# Side-chain swaps in a nanobody against a VRR-NUC protein

The target is a VRR-NUC domain-containing protein from Caudoviricetes.

Target sequence: MATVGRLTPGPRWILWSKKMTATNTKKTRRSEHVEQREFVSWFRKTFDGVRIFAIPNGEARSKSVGLRLAAEGVSKGVPDLFVPEWLWWCEMKQADGGTVSKEQKDWHEYLRWCGYNVSVCHGIEEAQEEARRLYAARHP

Starting nanobody, numbered sequentially along the chain: QVQLVESGGGLVQPGGRLRLSCAASGFTYIIYRMQWYRQSPGTERELVAAIGESGKYTDYGDSVKGRFTISRDNAKTTVYLEMNSLKPEDTATYYCSAIDEDGTYWGRGTQVTVSS

In silico complex, binder last:
Amino acid sequence: MATVGRLTPGPRWILWSKKMTATNTKKTRRSEHVEQREFVSWFRKTFDGVRIFAIPNGEARSKSVGLRLAAEGVSKGVPDLFVPEWLWWCEMKQADGGTVSKEQKDWHEYLRWCGYNVSVCHGIEEAQEEARRLYAARHP
Amino acid sequence: QVQLVESGGGLVQPGGRLRLSCAASGFTYIIYRMQWYRQSPGTERELVAAIGESGKYTDYGDSVKGRFTISRDNAKTTVYLEMNSLKPEDTATYYCSAIDEDGTYWGRGTQVTVSS
């Protein structure tokens, strides 16, 4: 009941009280790369014979490399993973955050218009749940 | 709970115009495609027009390009088909359809008859 009267965020202690309450949570918070890697590993073991692959769109790059890749067809905002058999694009985000960029939103709308399934998954558990849902829809 | 309610059909002279409406309600998920199909007796159902989630993407059947316009309202719950320069060949039952992540939904259809 002590927290009932607190209506205003703002003091620095609120930002760092999350740090005290969830210090190990922030320090143990998994990157999108770790979530994606574990999801792909799990997916391949769970759905033998169903192919999944990644679009490497988040890698740090020099300006010259970035311009060359763009000229070769790499496009900002393409979702992280594709499962061709399920017509499924999966955008991986951190479990406790991650926003969908304008470029990603544009791509998601376009892909849905084209008839693909598109999911935004915050962490491996959401991605696993979505994969199971899509599998079940195909095997009623 | 999901409903697609079409309106605006009727009888019109050649060269006339009509405006069809389709109101969507009861959807839990984003409707990422709404579309109009039409069918006349003895023919296959054909795509008339389609519109995406934001209204940014549209598609039209070849026979209606330049004459028909699909649009969505700002709340994106109602889709319109403006039909101009109507021809007897446009006579058909017009069906509204919506697609979300769970599947494809259809309305009951509304009759459009173009006759002198």
């Amino acid at each position: 009941m002590a927290t009932v009267g607190r209506l205003t965020p703002g003091p620095r202690w609120i930002l760092w009280s999350k740090k005290m309450t969830a210090t190990n949570t922030k320090k143990t918070r998994r990157s999108e790369h770790v979530e994606q890697r574990e999801f792909v590993s799990w997916f391949r073991k769970t759905f033998d014979g169903v192919r999944i692959f990644a679009i490497p769109n988040g890698e740090a790059r020099s300006k010259s490399v970035g311009l060359r890749l763009a000229a070769e067809g790499v496009s900002k905002g393409v979702p992280d993973l594709f499962v061709p058999e399920w017509l499924w694009w999966c955008e991986m985000k951190q479990a406790d955050g991650g926003t969908v960029s304008k470029e990603q939103k544009d791509w998601h709308e376009y892909l849905r218009w084209c008839g693909y399934n598109v999911s935004v998954c915050h962490g491996i558990e959401e991605a696993q749940e979505e994969a199971r849902r899509l599998y079940a829809a195909r095997h009623p | 709970q999901v409903q697609l309610v079409e309106s605006g059909g009727g009888l019109v002279q050649p060269g006339g115009r009509l405006r069809l409406s389709c109101a969507a309600s009861g959807f839990t998920y984003i409707i990422y495609r709404m579309q109009w199909y039409r069918q006349s007796p003895g023919t296959e159902r054909e795509l008339v027009a389609a519109i995406g989630e934001s209204g940014k993407y549209t598609d039209y059947g070849d026979s209606v390009k330049g004459r028909f316009t699909i649009s969505r309202d700002n709340a994106k719950t109602t889709v319109y088909l403006e039909m101009n320069s109507l021809k007897p060949e446009d006579t058909a039952t017009y069906y509204c359809s919506a697609i979300d992540e769970d599947g494809t939904y259809w309305g009951r259809g509304t009759q459009v008859t173009v006759s002198s």

Nothing here is measured: every structure and every effect on binding is a model's prediction.

## Mutant 1

What happens when the nanobody has tyrosine in place of Ala50 and aspartate in place of Tyr57, both in CDR2?

Result: It is predicted to bind far worse, so the starting design remains the current lead. Originally, Ala50 rests against target Trp113, and Tyr57 against target Glu109, Tyr110 and Trp113. The mutant cannot be placed reliably; crowding at 50 or losing the ring at 57 could be responsible.

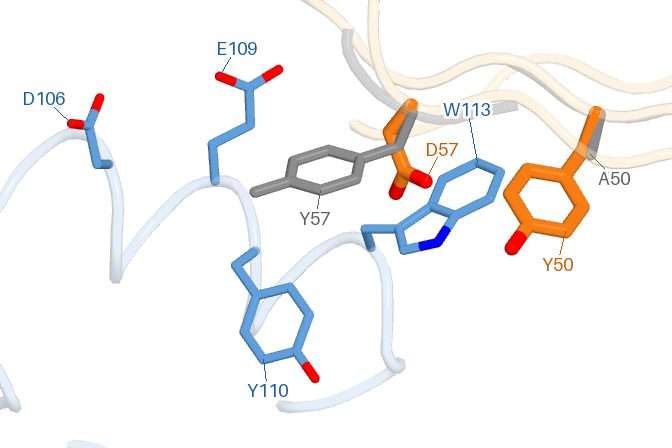
Tyr50 and Asp57 (orange) replace the old side chains (gray) near target Glu109, Tyr110 and Trp113 (blue). The close-ups each come from a single predicted structure, whose polar contacts are dashed; the text goes by what most predictions agree on, which may be fewer bonds.

## Mutant 2

What about leucine in place of Ile30 (CDR1) and serine in place of Gly52 (CDR2)?

Result: The pair is predicted to improve binding and is carried forward. Gly52 only grazes target Trp113, whereas serine, in a shifted pose, fits against Trp113 and Glu109 and hydrogen-bonds to the latter. Binder Glu53 gains a backbone hydrogen bond with Glu109, and position 30, previously without steady contact, brushes target Arg112. Neither swap is tested alone.

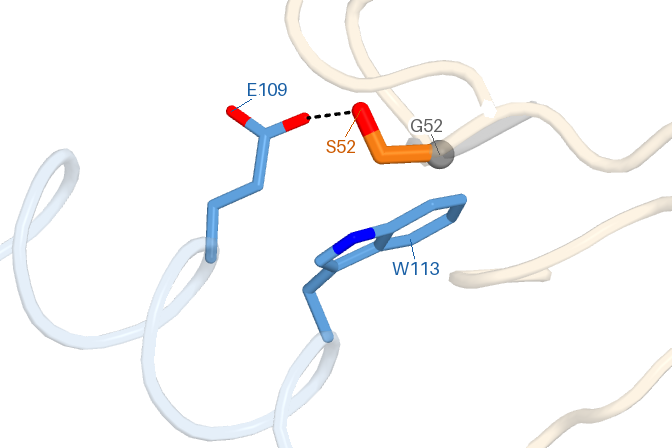
Serine in place of Gly52, beside target Glu109 and Trp113.

## Mutant 3

How do asparagine in place of Tyr29, glutamate in place of Tyr32 (both CDR1) and threonine in place of Ser54 (CDR2) fare?

Result: The modelled interaction gets stronger, and all three join the current lead, sharing the credit. Glu32 keeps tyrosine's packing against target Arg112, and its negative charge adds a salt bridge. Thr54 retains the hydrogen bonds with target Glu109 and, larger by a methyl group, adds packing. Position 29 loses a faint contact with target Arg6. As the pose moves, binder Leu30 settles against Arg112 and binder Glu101 forms a salt bridge with target Arg133.

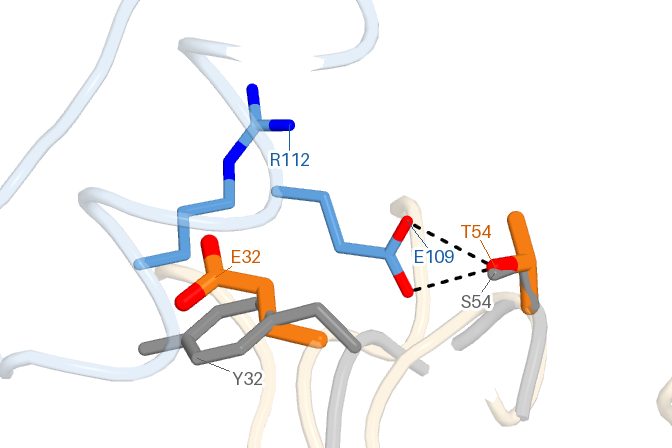
The swaps to Glu32 and Thr54, with target Glu109 and Arg112.

## Mutant 4

What does glycine in place of Glu53 do in CDR2?

Result: It is predicted to be highly damaging and is dropped. The backbone hydrogen bond with target Glu109 survives, but packing there disappears. The binder shifts, parting Leu30 from target Arg112 and Glu101 from target Arg133. Glutamate's packing may steady the pose enough to outweigh repulsion from Glu109.

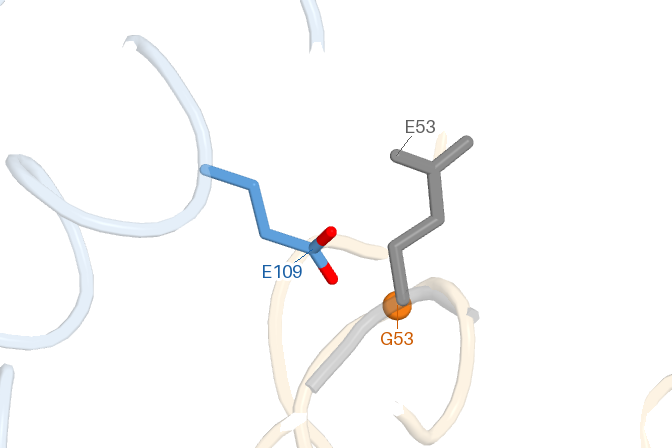
Glycine in place of Glu53, beside target Glu109.

## Mutant 5

What if CDR2 carries valine in place of Glu53 and glutamine in place of Gly55?

Result: This mutant is predicted to bind much worse, and the current lead stands. Valine keeps the backbone hydrogen bond with target Glu109 but not the packing, while position 55 only skims Glu109 either way. Binder Leu30 and Glu101 again lose their arginine contacts.

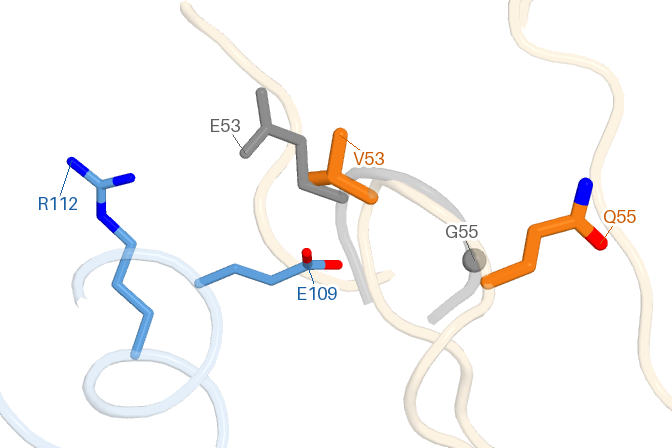
The swaps to Val53 and Gln55, with target Glu109 and Arg112.

## Mutant 6

And asparagine in place of Glu53, with leucine in place of Tyr57?

Result: The modelled interaction gets far weaker, so neither is kept. In an altered pose, Asn53 loses the backbone hydrogen bond and packing with target Glu109. Leu57 still meets target Glu109 and Trp113 but misses Tyr110. Either loss could matter.

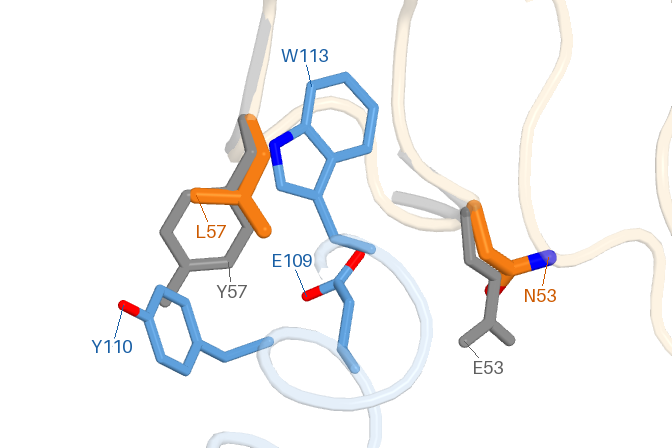
The swaps to Asn53 and Leu57, with target Glu109, Tyr110 and Trp113.

## Mutant 7

What comes of glutamate in place of Ser52, arginine in place of Tyr57 and valine in place of Thr58, all in CDR2?

Result: The set is predicted to be severely deleterious and is discarded. No dependable pose emerges. Long, charged side chains may fit poorly where Ser52 and Tyr57 lie against target Glu109 and Trp113; Thr58 has only a marginal Trp113 contact to lose.

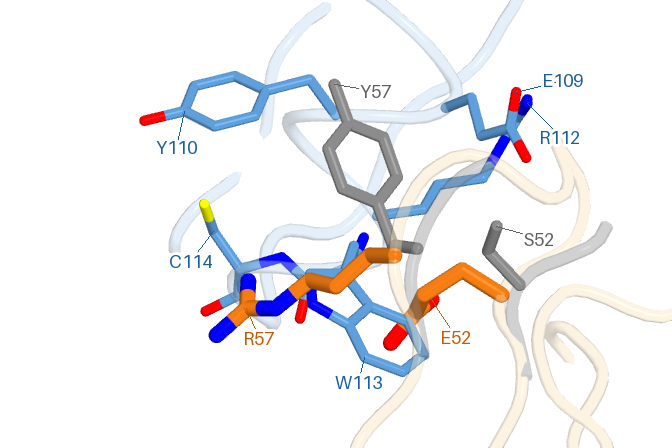
The swaps to Glu52 and Arg57, overlaid on the earlier pose near target Glu109, Tyr110 and Trp113.

## Mutant 8

How does glutamate in place of Tyr57 fare?

Result: It is predicted to impair binding greatly and is not kept. The complex cannot be modelled with confidence. Plausibly, the swap removes a ring covering target Glu109, Tyr110 and Trp113 while bringing a repelling charge toward Glu109.

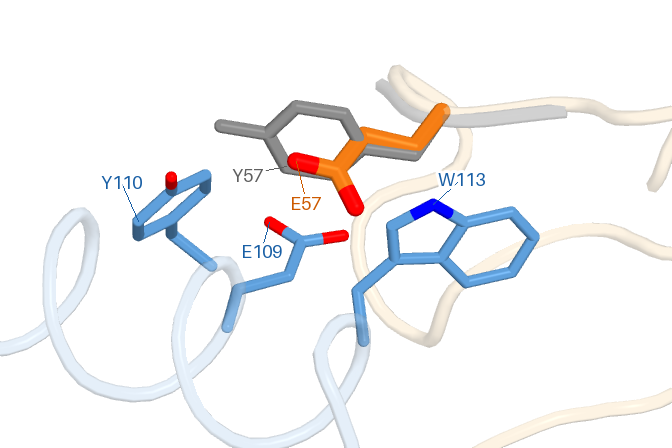
Glutamate in place of Tyr57, overlaid on the earlier pose near target Glu109, Tyr110 and Trp113.

## Mutant 9

What does valine in place of Thr58 do alone?

Result: It is predicted to be roughly neutral, and the current lead keeps threonine. Although the pose moves, both similarly shaped residues just graze target Trp113, suggesting that the hydroxyl matters little.

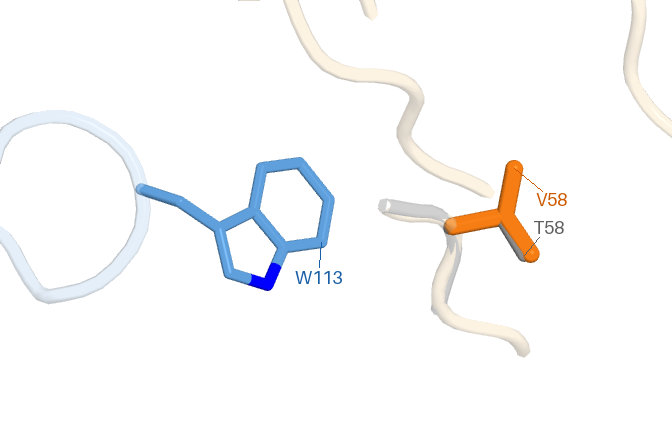
Valine in place of Thr58, beside target Trp113.

## Mutant 10

What happens with lysine in place of Glu101, in CDR3?

Result: The swap is predicted to be beneficial and enters the current lead. Glutamate pairs with target Arg133 but sits near the like-charged target Glu130. With a shift in pose, lysine forms a salt bridge with Glu130, keeps the backbone hydrogen bond with Arg133 and lies against that arginine. The new pairing and packing appear to outweigh having positive charges close together.

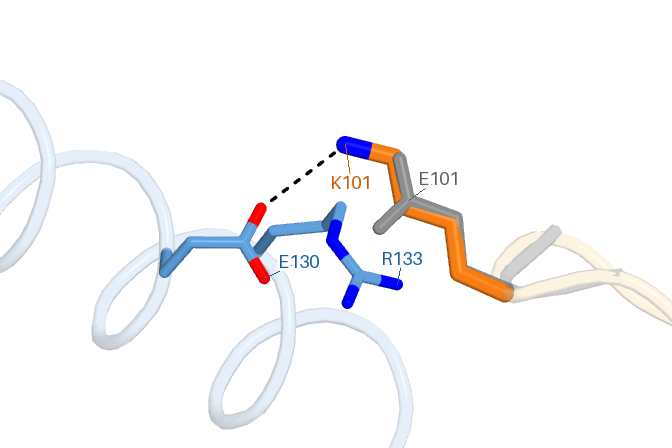
Lysine in place of Glu101, with target Glu130 and Arg133.

## Mutant 11

What about tyrosine in place of Leu30, serine in place of Glu53 and isoleucine in place of Thr58?

Result: The mutant is predicted to bind worse and is set aside. The pose changes, yet Tyr30 still leans on target Arg112 and Ile58 still brushes target Trp113. Ser53 hydrogen-bonds to target Glu109 but lacks glutamate's backbone bond and packing, a possible cause that this combination cannot isolate.

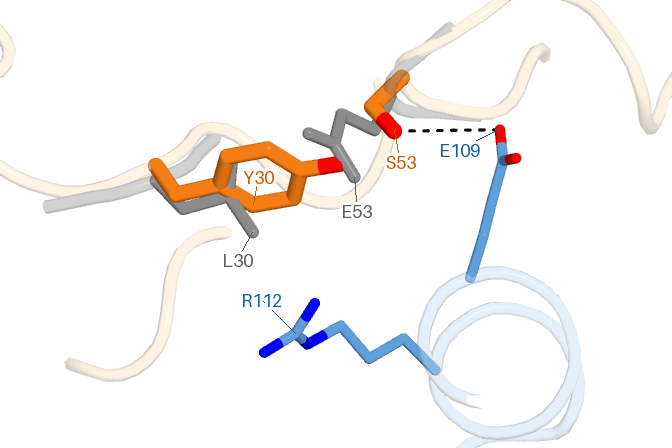
The swaps to Tyr30 and Ser53, with target Glu109 and Arg112.

## Mutant 12

What follows from valine in place of Tyr57?

Result: The modelled interaction gets much weaker, so tyrosine stays. Valine reaches target Trp113 but seems too short to cover Glu109 and Tyr110. Binder Lys56 comes to rest against Glu109, while binder Lys101 loses its bonds with target Glu130 and Arg133.

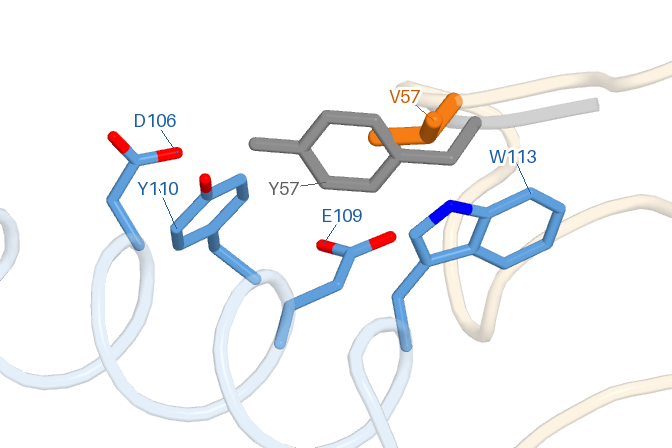
Valine in place of Tyr57, with target Glu109, Tyr110 and Trp113.

## Mutant 13

What if the binder has tyrosine in place of Glu32, glycine in place of Ser52 and serine in place of Thr54?

Result: Restoring these starting residues is predicted to be very damaging, and the current lead holds. Position 32 loses its salt bridge with target Arg112, 52 its hydrogen bond to target Glu109 and close fit against Glu109 and Trp113, and 54 its Glu109 packing. Binder Glu53 trades its backbone bond with Glu109 for a salt bridge with Arg112, and Lys101 loses its bonds with target Glu130 and Arg133.

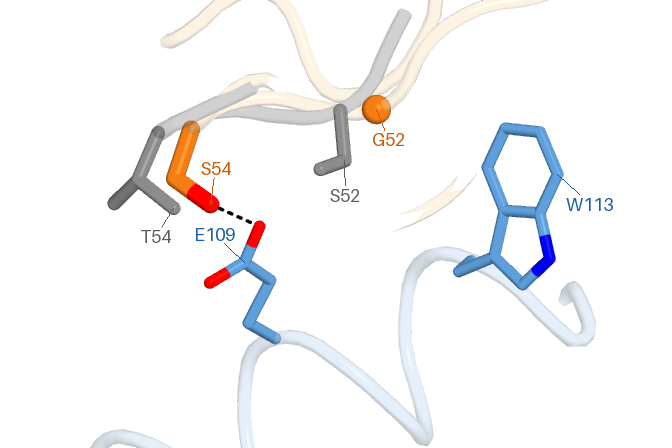
The swaps to Gly52 and Ser54, with target Glu109 and Trp113.

## Mutant 14

How do tryptophan in place of Leu30, leucine in place of Thr58 and methionine in place of Lys101 fare?

Result: Together they are predicted to impair binding severely, and none is kept. Trp30 loses contact with target Arg112, while Leu58 still skims target Trp113. Uncharged Met101 cannot form the salt bridge with target Glu130 and hardly reaches Arg133. In the shifted pose, binder Glu53 also stops packing against target Glu109.

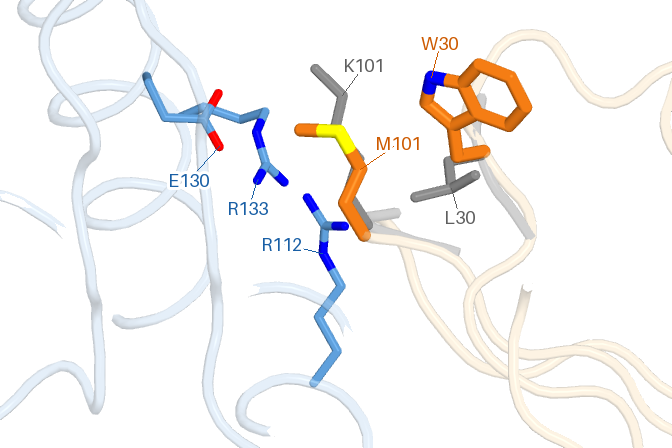
The swaps to Trp30 and Met101, with target Arg112, Glu130 and Arg133.

## Mutant 15

What does phenylalanine in place of Tyr57 do?

Result: It is predicted to be tolerated, with no clear change, so the current lead keeps tyrosine. Phenylalanine likewise covers target Glu109, Tyr110 and Trp113, which suggests that the ring matters more than the hydroxyl.

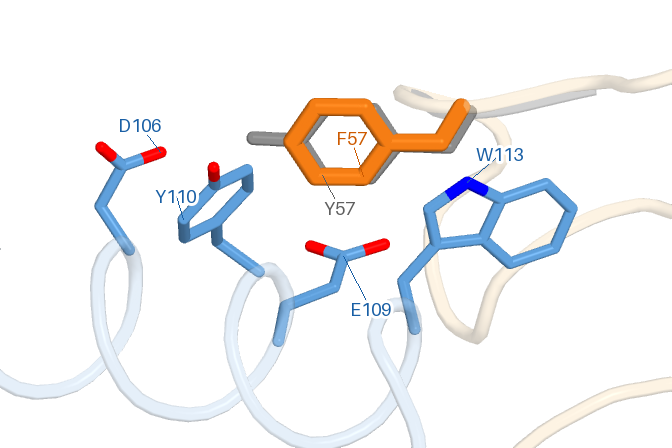
Phenylalanine in place of Tyr57, with target Glu109, Tyr110 and Trp113.

## Which design comes out best?

Mutant 10 does, and it is predicted to bind far better than the starting nanobody, with a confidently modelled interface. It carries Asn29, Leu30, Glu32, Ser52, Thr54 and Lys101.

Final sequence: QVQLVESGGGLVQPGGRLRLSCAASGFTNLIERMQWYRQSPGTERELVAAISETGKYTDYGDSVKGRFTISRDNAKTTVYLEMNSLKPEDTATYYCSAIDKDGTYWGRGTQVTVSS

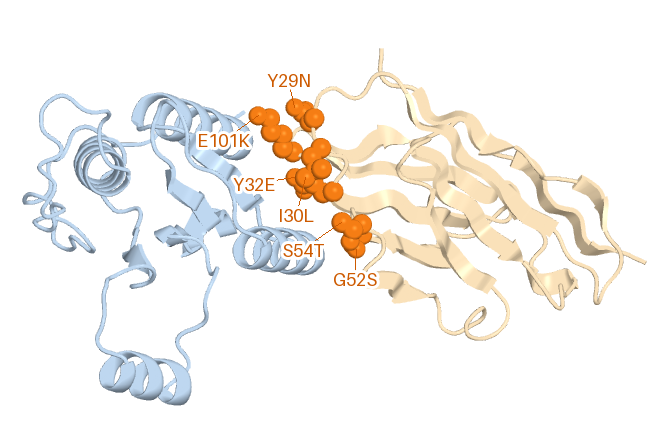
The final complex, with the target pale blue, the binder pale orange and side chains that differ from the start as orange spheres.

## What does this target want from a binder?

The predictions favor a CDR2 fitted closely to the target's helical Glu109, Tyr110 and Trp113. That means an aromatic ring at binder position 57 and glutamate at 53, whose packing seems worth the nearby like charge. Serine at 52 and threonine at 54 supply hydrogen bonds to Glu109, though their support comes from combined swaps.

Around this core, they favor lysine at 101, paired with target Glu130, and, again from combined swaps, glutamate at 32 and leucine at 30 against target Arg112.

They argue against shortening Glu53 or putting charged or aliphatic residues at 57. Binder position 58 tolerates valine but shows no predicted gain.